# Substitutions in a minibinder against a cyanobacterial DUF4160 protein

The target is a DUF4160 domain-containing protein from Cyanobacteriota.

Target sequence: MPILLRDKNLRVLVNPGDHDPLHVHVISSEFEVKIDISGDEACVLEKGQKHQNTTNAKHTRVALALCQANLQYLKTEARKYYV

Starting binder: SKEEAKEILEILKEIAKFNKELYEEVEDFADIFERAGEASAVLLRLMLDMVNDIEEEIKKRDVEGAEEKLKKLEEQKELLRKMIKEAEEAERAS

Modelled complex:
Amino acid sequence: MPILLRDKNLRVLVNPGDHDPLHVHVISSEFEVKIDISGDEACVLEKGQKHQNTTNAKHTRVALALCQANLQYLKTEARKYYV
Amino acid sequence: SKEEAKEILEILKEIAKFNKELYEEVEDFADIFERAGEASAVLLRLMLDMVNDIEEEIKKRDVEGAEEKLKKLEEQKELLRKMIKEAEEAERAS
């Protein structure tokens, strides 16, 4: 999975060939969470995988902040890998 | 106001020192916030959520100086609520 952004121990990745909605994976050694970036506000993607995100409230909040702060960049770059 | 939000984050860092995980979360958030171009309503709402979690941990653990810390956090929450309202109005107007 291509890395779109690094921030300390966090990596934001896109999975080539993923389906809508446009989303990224925020990953560290401690957690992984899918973030829907298709709209104006980043939000957790839980569709069909409730509790399959390996995260908690603290990690999720940081992941949301990272994606929101870089939202337009992430949209532009992640879209390049969507079918 | 990005400057006001940065001041709030410094206060949160000081208050969160009793708990390494909370302190690290506030630091991580502050670093992300510093690199953000502006204090968007979504980022400010996430900050308010973080304050609520710090308050809950203070109450749960009976932290030293809890009453003083909770009072200070309430002051920061009031500032955040005003900033969120302003940010939402500005975003709606553009």

Every structure and every effect on binding described here was computed, and none was measured.

## 1. A36V

The A36V mutant was predicted to keep about the same affinity as the starting binder. Ala36, in a binder loop, only grazed target Ala69, whereas valine packed against it. That small addition of nonpolar contact apparently counted for little, and the starting binder remained the best design so far.

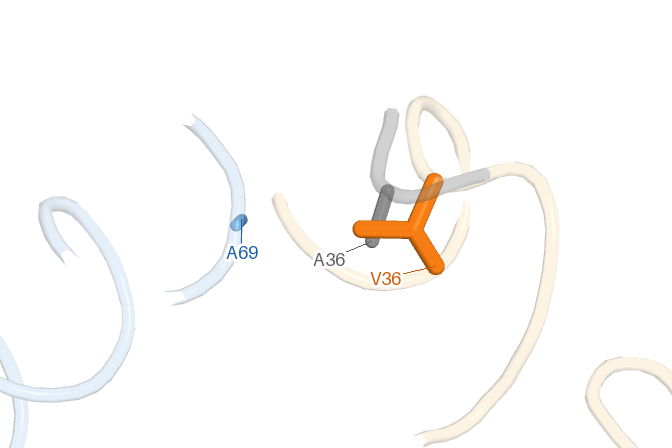
A36V beside target Ala69, with the old side chain in gray, the new one in orange and target residues in blue. Only one of the repeated predictions is pictured each time, with dashes for its possible hydrogen bonds; only those that persist from model to model count as bonds in the text.

## 2. E25W

Relative to the best design so far, E25W seemed in the model to leave complex formation unaffected. Glu25, on binder helix 2, lay against target Lys58 and formed a salt bridge with target Arg61. Tryptophan gave up the bridge, but still packed on Lys58 and hydrogen-bonded to its backbone.

Binder Asp49 came to rest on Arg61 as Leu46 and Met50 left it, and binder Glu57 paired with Lys58. The gains and losses may have cancelled, and the substitution was not kept.

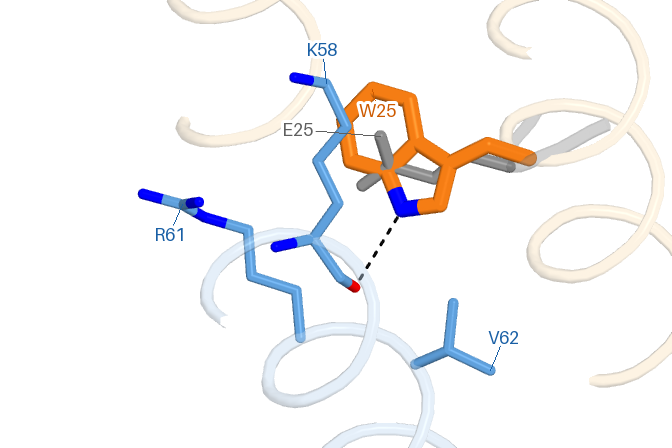
E25W with target Lys58, Arg61 and Val62.

## 3. M50E

All told, the M50E mutant was predicted to bind more weakly, and it was dropped. Met50, on binder helix 3, packed against target Arg61, and glutamate replaced that contact with a salt bridge. An exposed ion pair often gains little because both charges must shed water, and here it probably failed to make up for the lost nonpolar side chain.

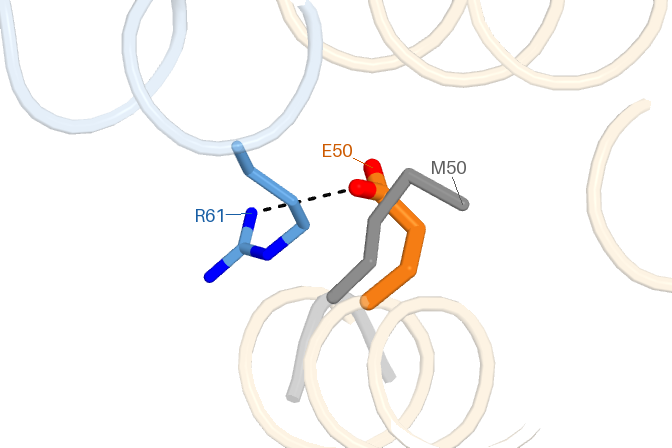
M50E next to target Arg61.

## 4. R45Y

What R45Y did, basically, was reduce predicted binding. Arg45, on binder helix 3, formed a salt bridge with target Glu41, while tyrosine found no lasting contact with the target. The likely cost was losing a long, positive side chain that could reach the acid, so Arg45 stayed.

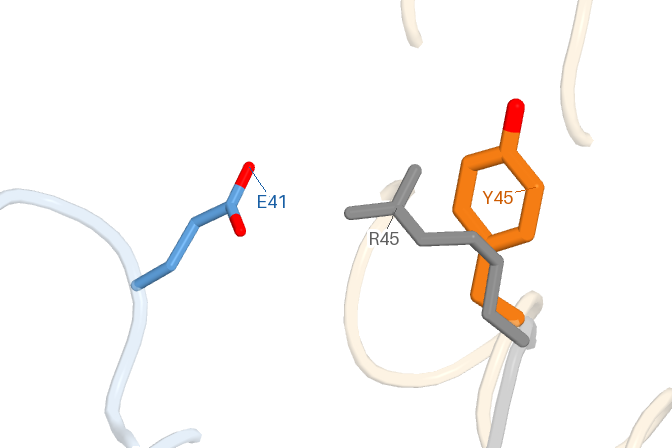
R45Y near target Glu41.

## 5. R35I+V42A

Introducing R35I+V42A sharply decreased the binder's predicted affinity. Arg35 on binder helix 2 had paired with target Asp7, and Val42 on helix 3 had packed against target Glu41 and Gln68. The mutant could not be placed reliably on the target and was discarded. Isoleucine cannot form a salt bridge and alanine fills less space than valine, so either substitution, or both, could have been responsible.

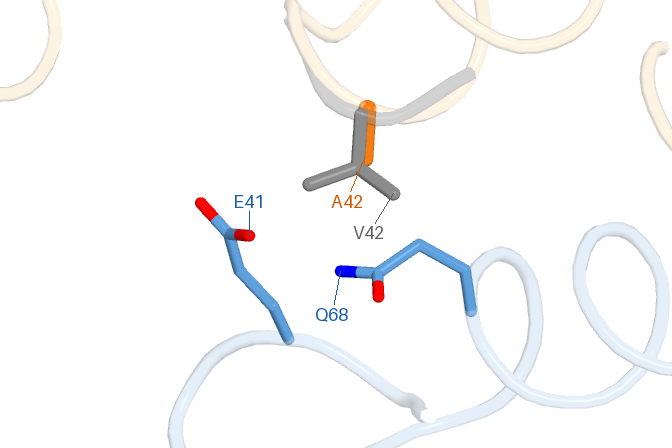
V42A with target Glu41 and Gln68, the mutant overlaid on the earlier design's pose.

## 6. M50N

Per the model, M50N probably lowered affinity, and it was not kept. The shorter, polar asparagine hardly reached target Arg61, against which binder Met50 had packed. Together with M50E, this suggested a preference for a nonpolar side chain here. E25W had lost the Met50 contact with Arg61 at no net cost, though, so methionine may also have supported the binder's own packing.

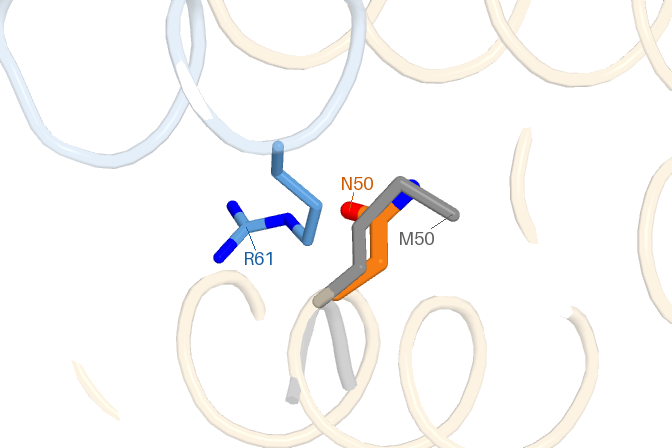
M50N next to target Arg61.

## 7. E25K+V42S

The E25K+V42S mutant lost a great deal of predicted affinity and was discarded. No trustworthy pose emerged, so its contacts could not be read. On chemical grounds, lysine put a positive charge where binder Glu25 had met target Lys58 and Arg61, inviting repulsion. Serine also removed nonpolar bulk that binder Val42 had set against target Glu41 and Gln68. The two effects could not be separated.

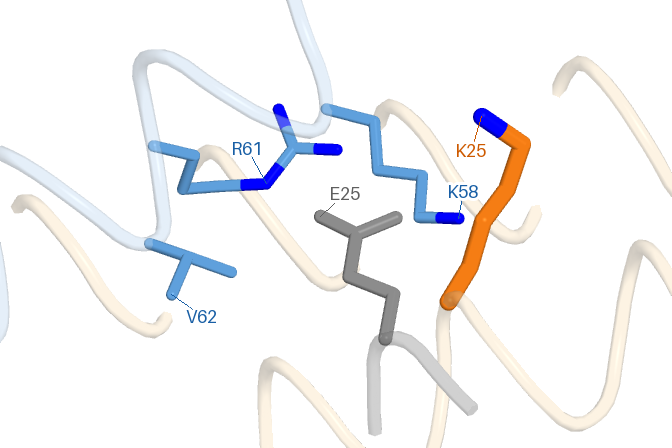
E25K with target Lys58, Arg61 and Val62, the mutant overlaid on the earlier design's pose.

## 8. E25V+A41S

Relative to the best design so far, E25V+A41S seemed in the model to favor complex formation, and this mutant took its place. Binder Val25 still packed on target Lys58 but lacked glutamate's salt bridge to Arg61. Position 41, on binder helix 3, made no persistent target contact as either alanine or serine.

Around them, binder Leu22 and Asp53 settled against Lys58, and Asp49 packed on Arg61 in place of Leu46 and Met50. A compact residue at 25 may have let its neighbors fit better, but neither substitution was tested alone, so the credit belonged to the pair.

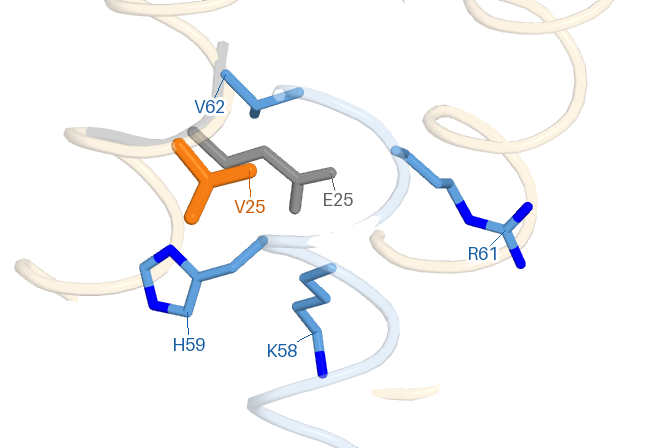
E25V with target Lys58, His59, Arg61 and Val62.

## 9. I32L

All told, the I32L mutant was predicted to bind far more weakly, and it was dropped. Ile32, on binder helix 2, packed against Ala65 and Leu66 on the target's helix, and with leucine there was no dependable pose. The two side chains match in size and are both hydrophobic, but leucine branches one carbon farther from the backbone. The site therefore appeared sensitive to shape.

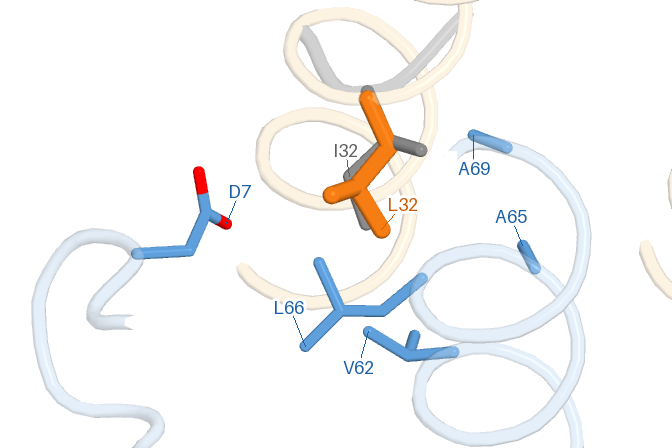
I32L with target Asp7, Val62, Ala65, Leu66 and Ala69.

## 10. V51A

What V51A did, basically, was leave predicted binding as it was. Neither valine nor alanine at this position on binder helix 3 kept in contact with the target, which probably explained the indifference. The substitution was not carried forward.

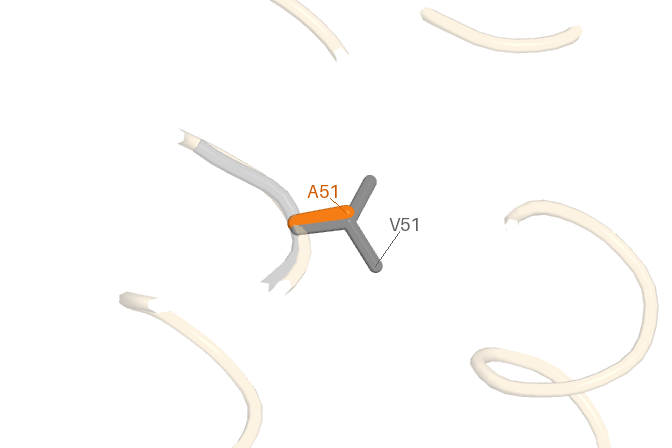
V51A, with no target residue close enough to be drawn.

## 11. D53G

Introducing D53G left predicted affinity about unchanged. Asp53, on binder helix 3, packed against target Lys58 and Arg61 and formed a salt bridge with the latter, whereas glycine just brushed Arg61. Binder Asp49 traded its packing and salt bridge with Arg61 for a backbone hydrogen bond, and binder Leu22 left Lys58.

The contacts did not explain why so much loss was tolerated, although the bridges to Arg61 may simply have been worth little. Asp53 was retained.

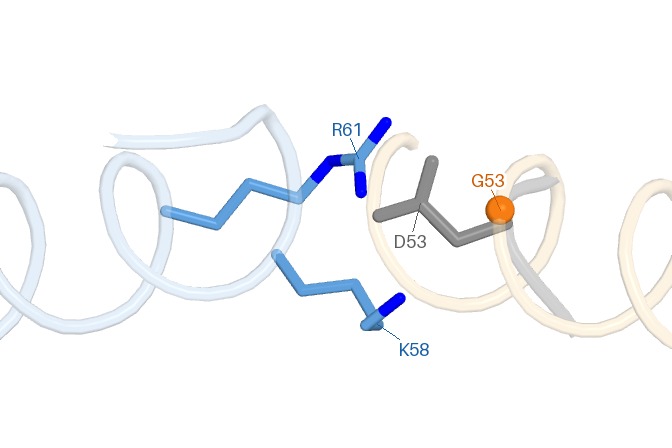
D53G with target Lys58 and Arg61.

## 12. L22D

Per the model, L22D probably boosted affinity, and the mutant became the best design so far. Leu22, on binder helix 2, had only packed against target Lys58, while aspartate formed a salt bridge with it. Neighboring Glu21 also gained packing and a salt bridge with Lys58, and binder Val25 came against target Val62.

In exchange, the binder lost the bridges from Asp28 to target Lys8 and from Asp49 to target Arg61, along with the packing of Asp53 on Lys58. Gathering negative charge around that lysine apparently outweighed those losses.

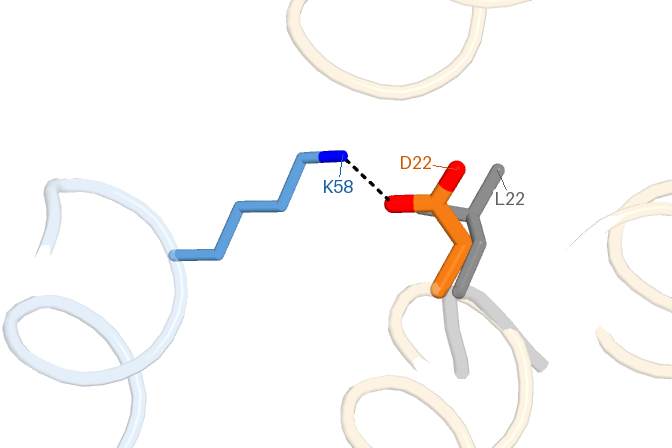
L22D next to target Lys58.

## 13. E21T+I32F

The E21T+I32F mutant suffered a large loss of predicted affinity and was discarded. Binder Glu21 had hydrogen-bonded to target Asn56 and both packed and paired with Lys58, but threonine scarcely touched Lys58. Binder Phe32 kept isoleucine's contacts with target Ala65 and Leu66 and also reached Asp7 and Val62.

Binder Asp28 regained its bridge to target Lys8, yet both it and Phe29 lost hold of Val62. The ring may have crowded its neighbors, though the missing glutamate could equally have been to blame.

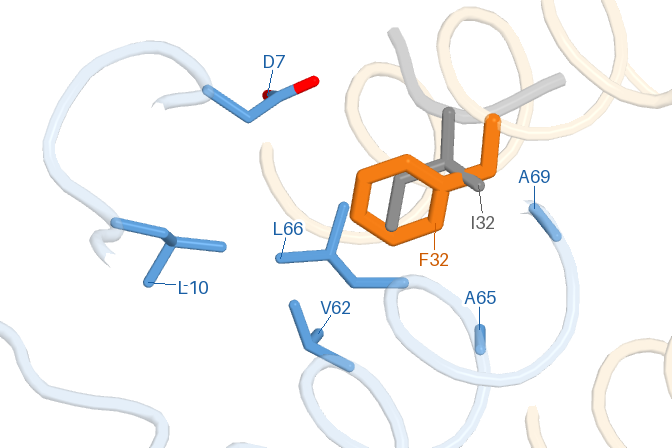
I32F with target Asp7, Leu10, Val62, Ala65, Leu66 and Ala69.

## 14. A36F+L46V

Relative to the best design so far, A36F+L46V seemed in the model to strongly disfavor complex formation, and it was not kept. In the binder loop, Phe36 packed on target Ala69, which alanine had only skimmed. On helix 3, Leu46 had packed against target Leu64 and Ala65, but the shorter valine lost both and merely grazed Arg61.

Binder Val25 and Phe29 also came away from target Val62, and Phe29 from Arg61. A gap at 46, a bulky ring at 36, or both could have unseated the binder.

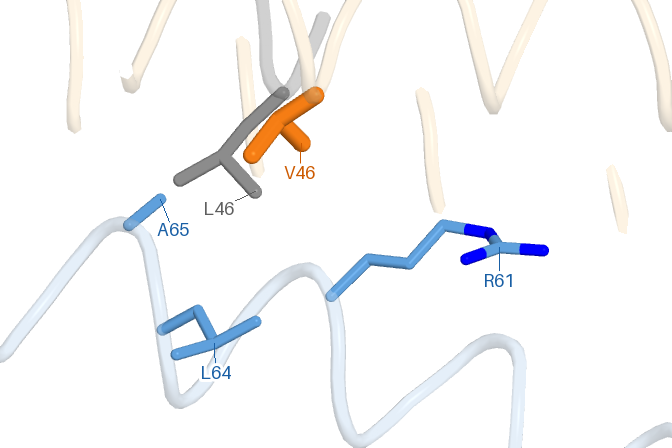
L46V with target Arg61, Leu64 and Ala65.

## 15. A93S

All told, the A93S mutant was predicted to bind no differently. Position 93 lay at the end of binder helix 4 and had no regular contact with the target before or after, so an added hydroxyl presumably had nothing to act on. The best design so far stood.

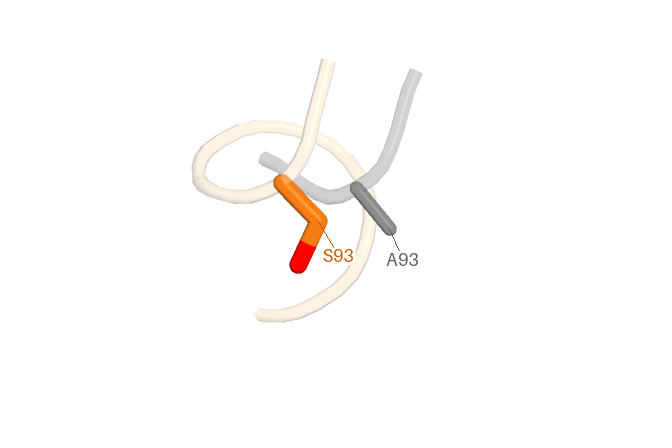
A93S, with no target residue near enough to be drawn.

## 16. N19S+V42S

What N19S+V42S did, basically, was reduce predicted binding, so it was dropped. Asn19, in a binder loop, had lightly touched target Lys58, and serine lost that contact. Binder Ser42 still packed on target Glu41 and Gln68 and added a hydrogen bond to Glu41, while binder Asp31 no longer sat close to the like-charged target Asp7.

Those apparent gains did not explain the outcome. Less nonpolar bulk at 42 would fit all the mutants that replaced this valine, but each carried a second substitution.

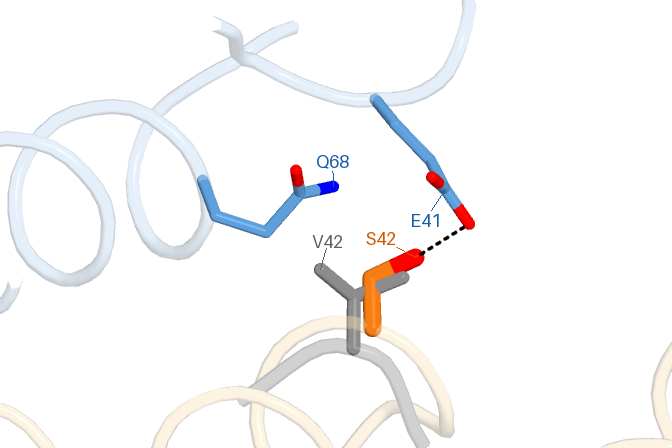
V42S with target Glu41 and Gln68.

## 17. D31N+D49T

Introducing D31N+D49T decreased predicted affinity, and the pair was not kept. Asp31, on binder helix 2, packed and formed a salt bridge with target Lys8, despite lying near target Asp7. Asparagine removed that repulsion but kept only a faint contact with Lys8. On binder helix 3, Thr49 packed on target Arg61 as aspartate had. The lost bridge was the most visible cause, although both substitutions removed negative charge facing basic residues.

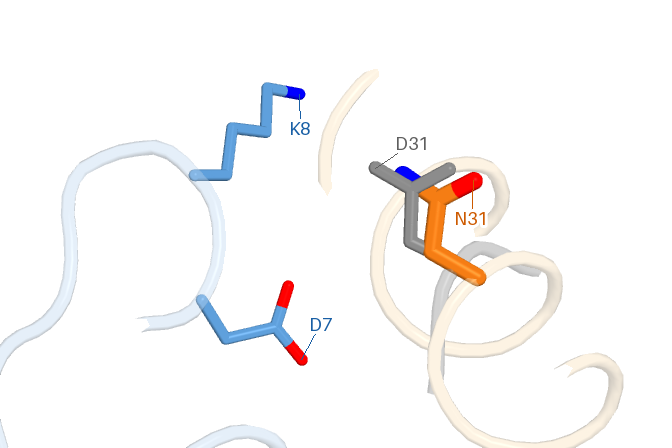
D31N with target Asp7 and Lys8.

## 18. I32A

Per the model, I32A probably lowered affinity, though less severely than I32L had, and it was dropped. Binder Ala32 still touched target Ala65 and Leu66, and binder Ala36 now packed on Ala69. However, binder Glu21 lost its hydrogen bond to target Asn56 and its packing on Lys58, and Val25 left target Val62. Alanine may have underfilled the site and let helix 2 shift, consistent with a preference for isoleucine's size and shape.

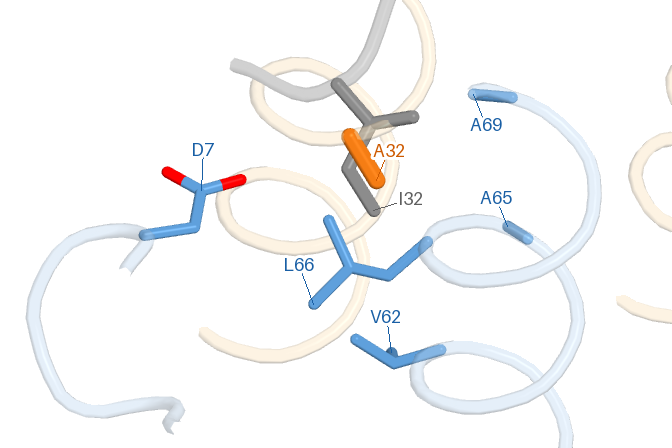
I32A with target Asp7, Val62, Ala65, Leu66 and Ala69.

## What the predictions favored

The best design overall was L22D+E25V+A41S, from mutants 8 and 12. It was predicted to bind far better than the starting binder, with a confidently modelled interface.

Final binder: SKEEAKEILEILKEIAKFNKEDYEVVEDFADIFERAGEASSVLLRLMLDMVNDIEEEIKKRDVEGAEEKLKKLEEQKELLRKMIKEAEEAERAS

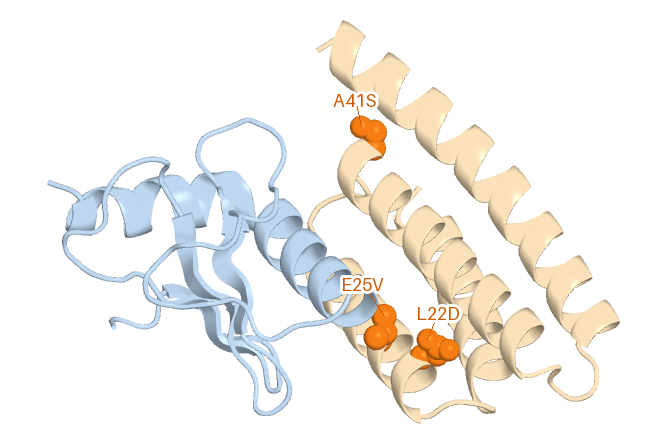
The whole final complex, with the target in pale blue, the binder in pale orange and side chains that differ from the start as orange spheres.

The predictions favored a closely fitted hydrophobic center, with binder Val25, Phe29, Ile32, Leu43 and Leu46 covering target Val62, Leu64, Ala65, Leu66 and Ala69. Isoleucine was preferred at 32, where both leucine and alanine fared worse. Val42, against target Glu41 and Gln68, and Leu46 also looked worth keeping, though they were only changed in double mutants.

Around that center, the predictions favored complementary charges. Binder Asp22, Glu21 and Glu57 surrounded target Lys58, with the clearest evidence for Asp22. Binder Arg45 was preferred near target Glu41, and the bridges from Asp31 to target Lys8 and Arg35 to target Asp7 had support from double mutants only. Salt bridges to target Arg61 seemed more dispensable.

The changes to avoid were reshaping Ile32, making Met50 polar and replacing Arg45 with tyrosine, and probably also shrinking Val42 or Leu46 or putting a positive charge at 25. Small substitutions away from the interface, at 51 and 93, brought no predicted benefit.